# Fitting a nanobody to nicotinamide-nucleotide adenylyltransferase

A tryptophan on a helix was the landmark of this site, offering a broad aromatic surface among charged and polar neighbours. It belonged to the target, nicotinamide-nucleotide adenylyltransferase from Candidatus Aenigmatarchaeota archaeon.

Target sequence: MKALFIGRFQPFHKGHLHAIKRAMKKFDLTVAIGSSDKSNTKSNPFSFEERKRMIEACLGDKVKIIDAEDKRTDEEWAESLMKKAEFDVVITGSEWIKKCFKNKKEILDPDFLEPKKYNGTRIREMIAKGKKWEHLVPPQVRKIIREIDGEKRIKELYEGD

Starting nanobody sequence: QVQLQESGGGLVQAGGSLRLSCAASGRIDSNFIMGWFRQAPGKEREFVTAIRWSGGSTNYADSVKGRFTISRDNAKNTAYLQMNSLKPEDTAVYYCAGLDSMGRISFDEVDYWGQGTQVTVSS

All structures were computer models, and the effects on binding were predicted from them rather than measured. Numbering is sequential along each chain and follows no antibody scheme.

In the starting design, binder residues I33, A50, R52, S57 and N59 gathered around that tryptophan, W96. The binder's CDR3 loop ran past target S94 and presented E109 to target R8, and D111 to both R8 and R124. Each mutant was made from the current lead, the best nanobody at that point.

## 1. S57M, G103N and Y112L

The combination of S57M, G103N and Y112L was predicted to diminish binding relative to the starting design. Binder S57 had rested against target W96, G103 had grazed target S94, W96 and I97, and Y112 had hydrogen-bonded to target S43. Larger side chains may have crowded the tryptophan, but the mutant could not be placed reliably enough to tell.

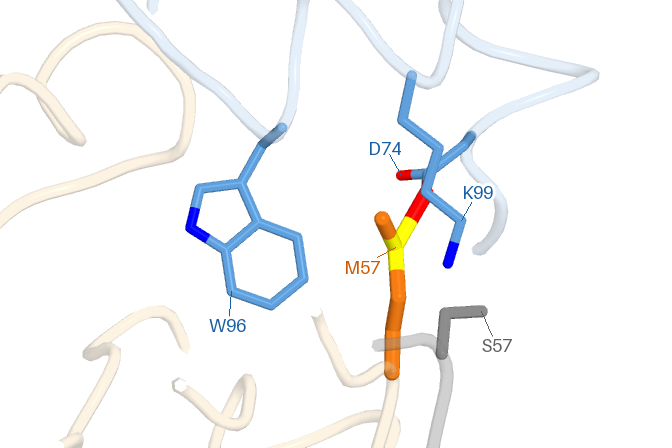
S57M near target D74, W96 and K99, with the old side chain gray, the new one orange and target residues blue. Dashes in these pictures mark polar contacts in a single prediction; the discussion ignores those that don't recur across predictions.

## 2. N31S, M102S and D111W

Predicted binding also diminished with N31S, M102S and D111W. Binder N31 had made only glancing contact, whereas M102 had packed against target D70 and W77, and D111 had formed salt bridges with target R8 and R124. No dependable pose emerged, although lost packing and lost charge pairing were both plausible costs.

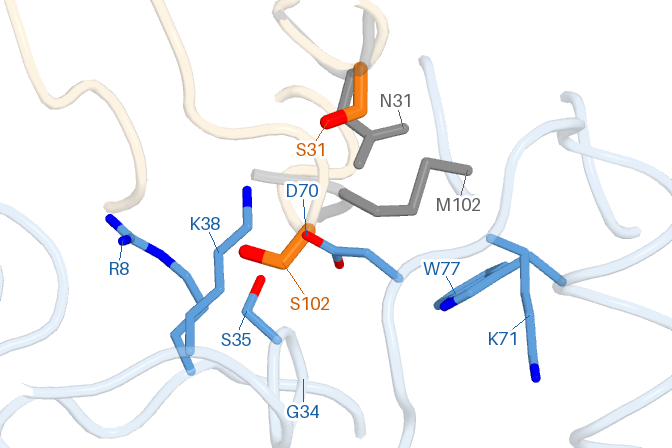
M102S and N31S laid onto the earlier pose, near target K38, D70 and W77.

## 3. I33T and M102R

Together, I33T and M102R were predicted to boost binding, and this mutant became the current lead. The smaller T33 only brushed target W96. R102 exchanged methionine's contacts for a hydrogen bond to the backbone of target R72. Meanwhile, binder R104 gained a salt bridge with target D74 and packing against W96, so part of the benefit may have come from the loop settling differently.

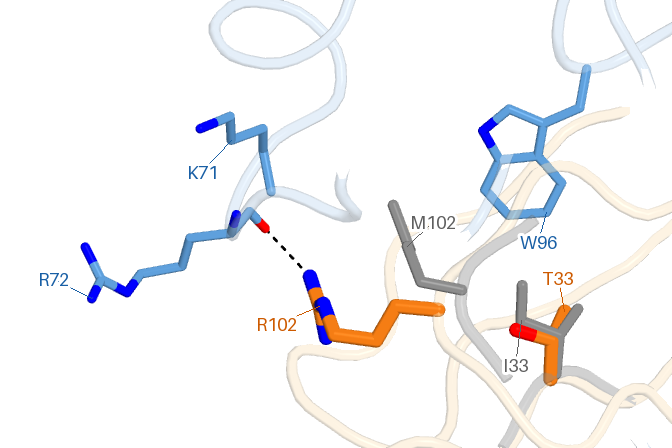
M102R and I33T near target K71, R72 and W96, with the old binder laid onto the new pose.

## 4. R102P and R104H

The pair R102P and R104H was predicted to diminish binding and was not kept. Proline could not donate R102's hydrogen bond to target R72, and a mostly neutral histidine was unlikely to preserve R104's salt bridge with target D74. Without a trustworthy model of the complex, both explanations remained tentative.

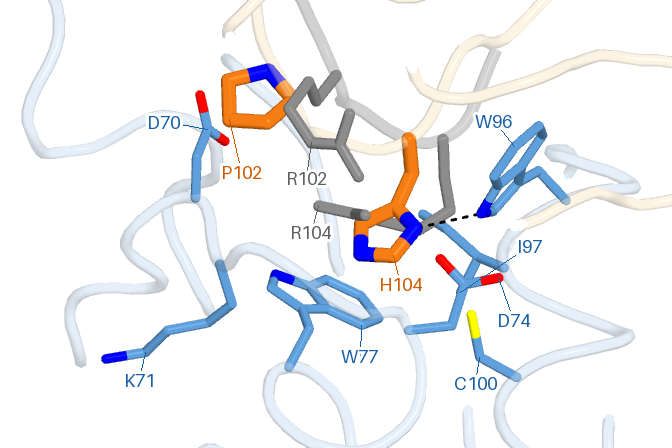
R104H and R102P near target D70, D74, W77 and W96.

## 5. G103R, R104H and F107Y

A large boost in binding was predicted for G103R, R104H and F107Y, and all were carried forward. Where glycine had offered no side chain, R103 hydrogen-bonded to the target backbone at K71, R72 and T73, paired with D74 and lay against W77. Arginine suits such surroundings because its long stem can pack while its charged tip donates hydrogen bonds.

H104 settled against target R8, G34 and I97, leaving D74 to its neighbour. Y107 retained phenylalanine's packing on target P115 and K116. The contacts pointed to R103 as a major contributor, although its effect was not isolated.

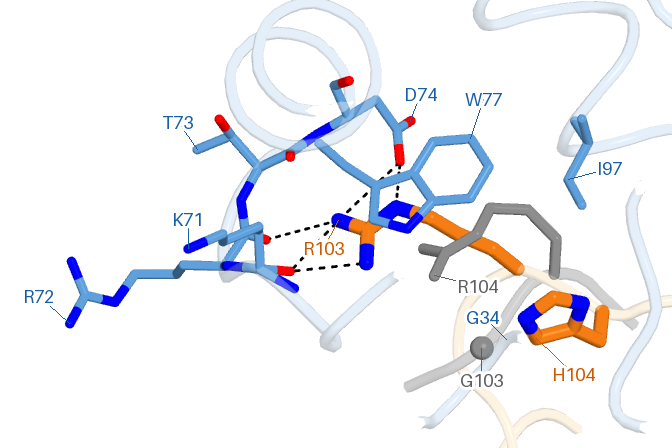
R104H and G103R among target G34, K71, R72, T73, D74, W77 and I97.

## 6. R52N, R103A and D111S

With R52N, R103A and D111S, binding was predicted to diminish sharply. Each substitution removed a charge that had been paired: binder R52 and R103 with target D74, and binder D111 with target R8 and R124. The short, neutral replacements probably could not hold these separate patches, though their positions were uncertain.

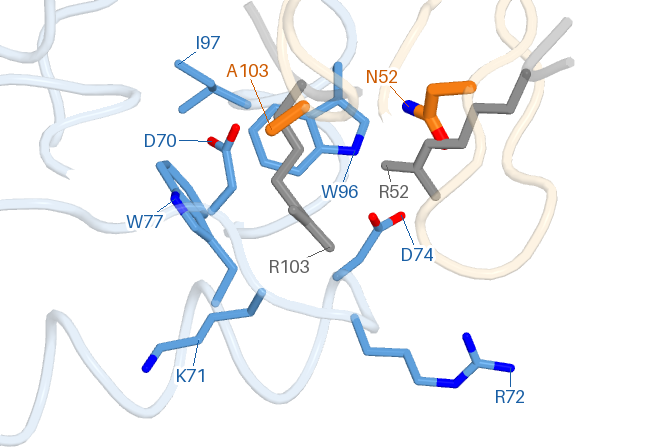
R103A and R52N near target K71, D74, W77 and W96.

## 7. T58I, R103N and Y107R

T58I, R103N and Y107R were predicted to diminish binding greatly. N103 still packed on target W77 and kept its backbone hydrogen bond to S94, but no longer reached D74 or the backbone of K71 through T73. R107 lost tyrosine's packing on target P115 and K116, and I58 lacked the backbone hydrogen bond to target K99. Any of these losses could have contributed.

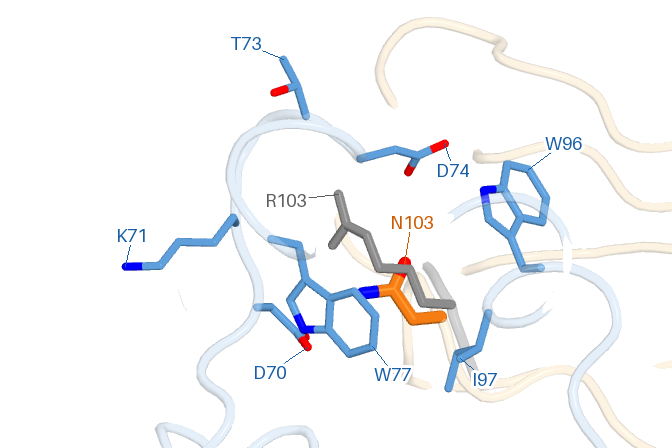
R103N beside target K71, T73, D74 and W77.

## 8. R103H and Y112L

Predicted binding was essentially unchanged by R103H and Y112L, so the current lead stayed. H103 lost the salt bridge to target D74, yet packed against D70 and W77 and still hydrogen-bonded to the K71 backbone. This suggested that packing and hydrogen bonding could serve here without a full positive charge. L112 gave up only a marginal contact with target S43. Elsewhere, binder D111 lost its salt bridge to target R8, while R102 gained a hydrogen bond to the target K71 backbone.

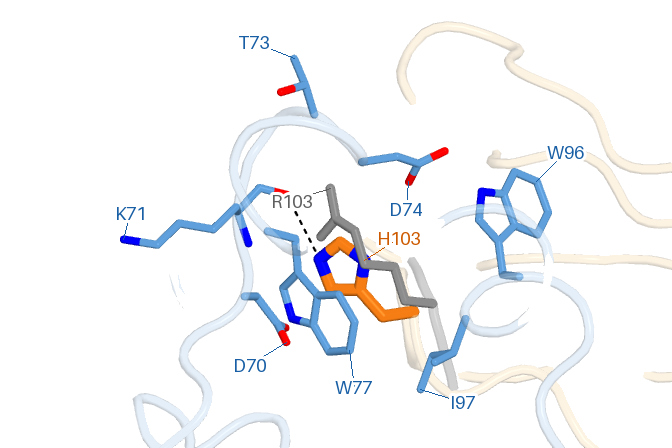
R103H beside target D70, K71, D74 and W77.

## 9. I105P, Y107F and D111E

For I105P, Y107F and D111E, the prediction was severely diminished binding. The backbone of binder I105 had hydrogen-bonded to target S94 and E95, an arrangement that proline, with no amide hydrogen, may have disrupted. The other substitutions removed a hydroxyl from the ring lying on target P115 and lengthened the acid facing target R8 and R124. No reliable pose was available to distinguish their effects.

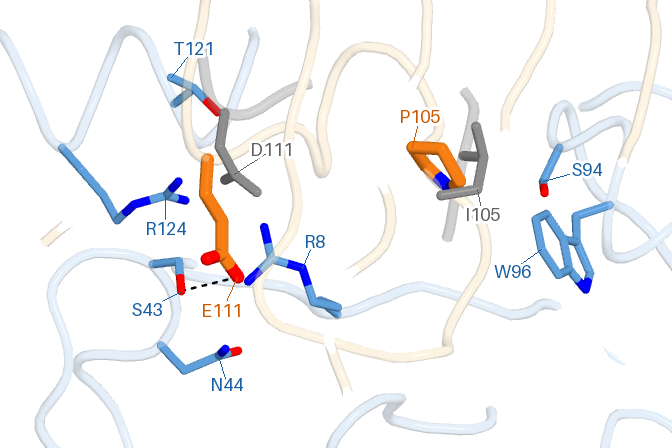
D111E and I105P near target R8, S43, S94, W96 and R124.

## 10. S57K, R103G and Y107T

Introducing S57K, R103G and Y107T was predicted to diminish binding substantially. G103 merely skimmed target S94 and W96, T107 lost hold of target P115 and K116, and binder H104 slipped from target R8 and G34. K57 formed a new salt bridge with target D74, but supplying that charge from CDR2 apparently could not make up for the losses in CDR3.

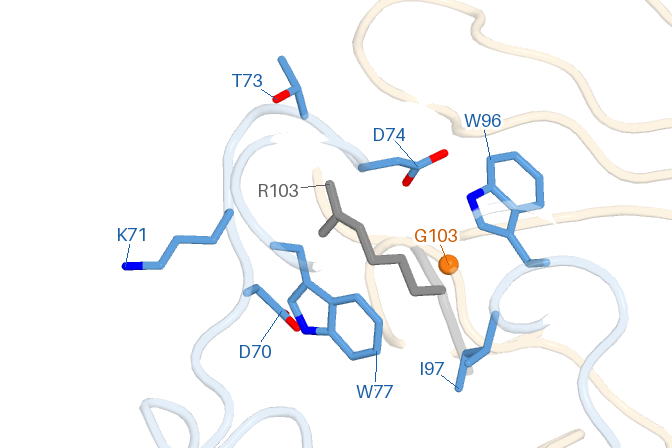
R103G near target K71, D74, W77 and W96.

## 11. W53L, H104F and I105F

W53L, H104F and I105F left predicted binding about level and were not adopted. F104 extended histidine's packing to target I6, G7 and W77, but F105 lost the backbone hydrogen bonds to target S94 and E95 and the packing on W96. Gain and loss may have cancelled. Neither residue at binder position 53 made steady contact.

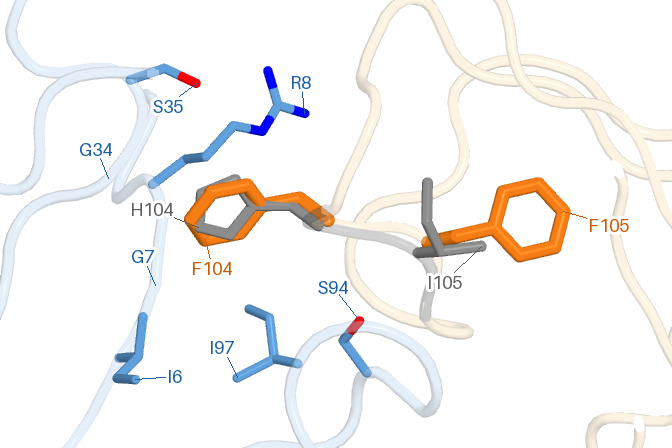
H104F and I105F among target I6, G7, R8, G34, S94 and I97.

## 12. T58L, S106T and E109L

Binding was predicted to diminish steeply with T58L, S106T and E109L. Leucine could not reproduce E109's salt bridge with target R8 or its side-chain hydrogen bond to that residue's backbone. Threonine added bulk where S106 had fitted against target G93 and S94, and T58's backbone bond to target K99 may also have suffered. These remained inferences, as the mutant had no convincing pose.

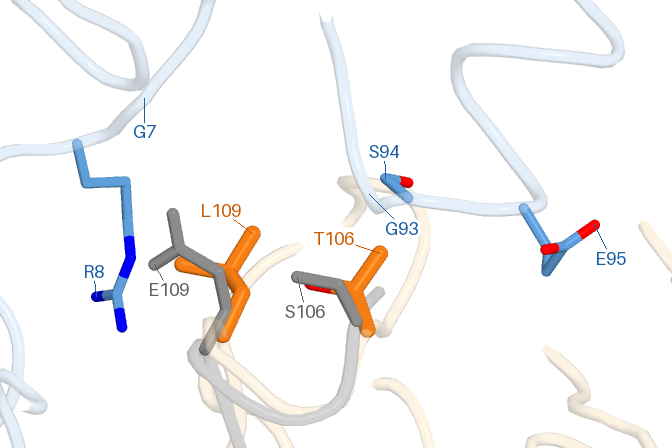
E109L and S106T laid onto the earlier pose, near target G7, R8, G93 and S94.

## 13. S106L and D108H

The substitutions S106L and D108H were predicted to diminish binding by a wide margin. The nanobody adopted a different pose, in which L106 had no lasting contact and H108 had left target F112 for the fringes of K42 and Y158. Leucine may have been too large for serine's place against target G93 and S94, although the lost charge at binder position 108 could also have mattered.

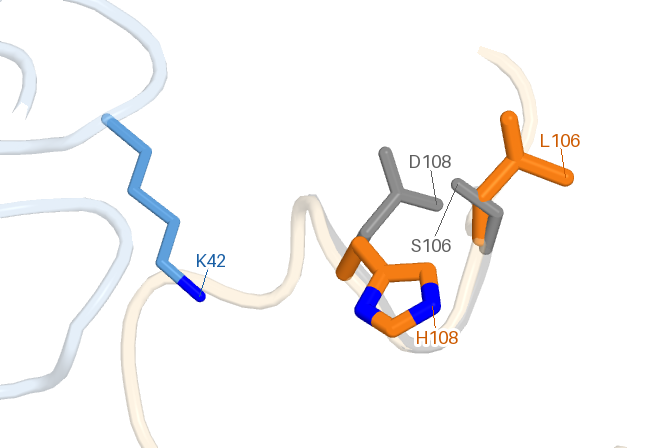
D108H and S106L with target K42, the old binder laid onto the new pose.

## 14. T58D, E109L and Y112E

Greatly diminished binding was predicted for T58D, E109L and Y112E. The glutamate that had gripped target R8 was again absent, and new acids at positions formerly near target K99 and S43 apparently did not compensate. The placement of a charge probably mattered more than net charge, though the mutant's contacts could not be established.

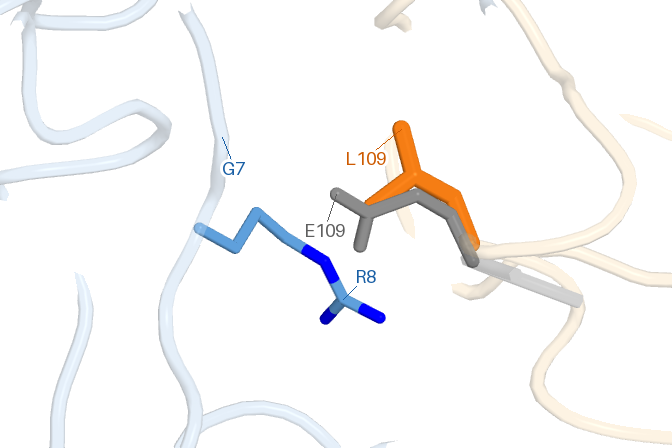
E109L laid onto the earlier pose, beside target G7 and R8.

## 15. N31S, G55S and L99V

N31S, G55S and L99V were predicted to boost binding, making this mutant the current lead. S31 hydrogen-bonded to target K38, which asparagine had only grazed. V99 lightly touched target R8, and S55 had no steady partner. Binder T33 and S57 regained packing on target W96, and R102 packed on target D70, while hydrogen bonds to target K99 and R72 were lost. The benefit may have reflected several small adjustments in fit.

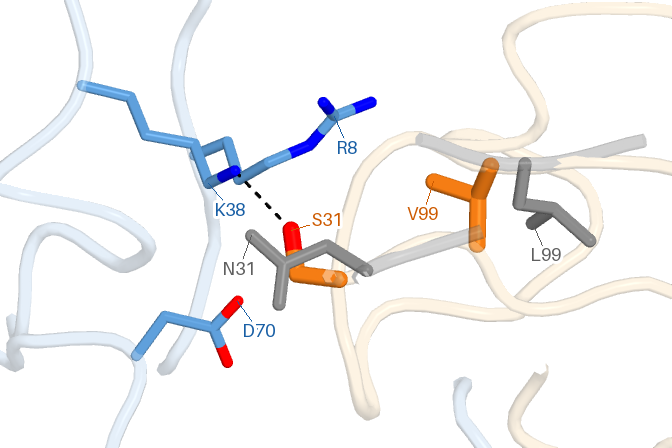
N31S and L99V near target R8, K38 and D70.

## 16. R52Y, N59Q and E109P

Combining R52Y, N59Q and E109P was predicted to diminish binding drastically, and the current lead was retained. Tyrosine removed the charge paired with target D74, while glutamine lengthened a side chain resting on target W96 and K99. Proline stripped away the carboxylate facing target R8 and constrained the backbone there. The model was too uncertain to show which change cost most.

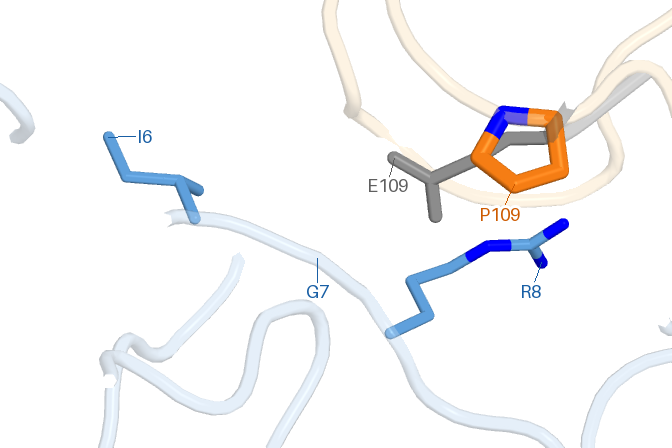
E109P laid onto the earlier pose, beside target I6, G7 and R8.

## The resulting design and the target's preferences

Mutant 15 was the best overall, with predicted binding far stronger than at the start. It carried N31S, I33T, G55S, L99V, M102R, G103R, R104H and F107Y.

Final sequence: QVQLQESGGGLVQAGGSLRLSCAASGRIDSSFTMGWFRQAPGKEREFVTAIRWSSGSTNYADSVKGRFTISRDNAKNTAYLQMNSLKPEDTAVYYCAGVDSRRHISYDEVDYWGQGTQVTVSS

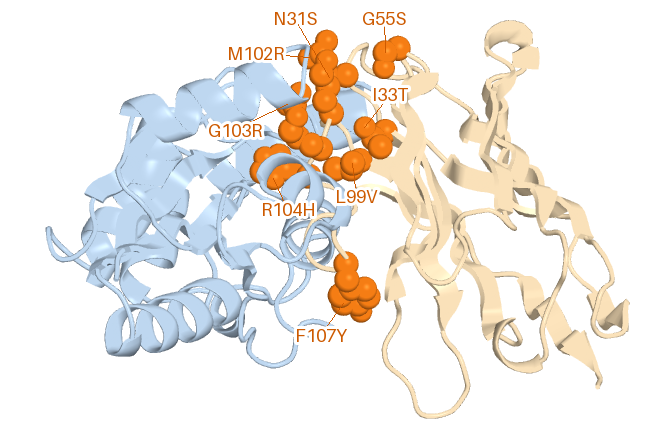
The final complex, with the target pale blue, the binder pale orange and side chains that differ from the start as orange spheres.

The predictions favored an interface carried mainly by CDR3. At binder position 103, they preferred a side chain able both to pack on target W77 and to hydrogen-bond to the K71 backbone, as arginine and histidine did. Alongside it, they favored arginine at 102 near target D70, a ring at 104 against target R8 and I97, and an aromatic residue at 107 over target P115 and K116. The binder's acidic E109 and D111 complemented the basic patch of target R8 and R124. Outside CDR3, binder R52 paired with target D74 and joined compact side chains around W96, while binder D29 and S31 met target K38.

The predictions disfavored proline at binder positions 102, 105 and 109, short side chains at 103, added bulk at 106, and loss of charge at 52, 109 or 111. Each of these changes came with other substitutions, so the evidence applied more firmly to the combinations than to any single residue.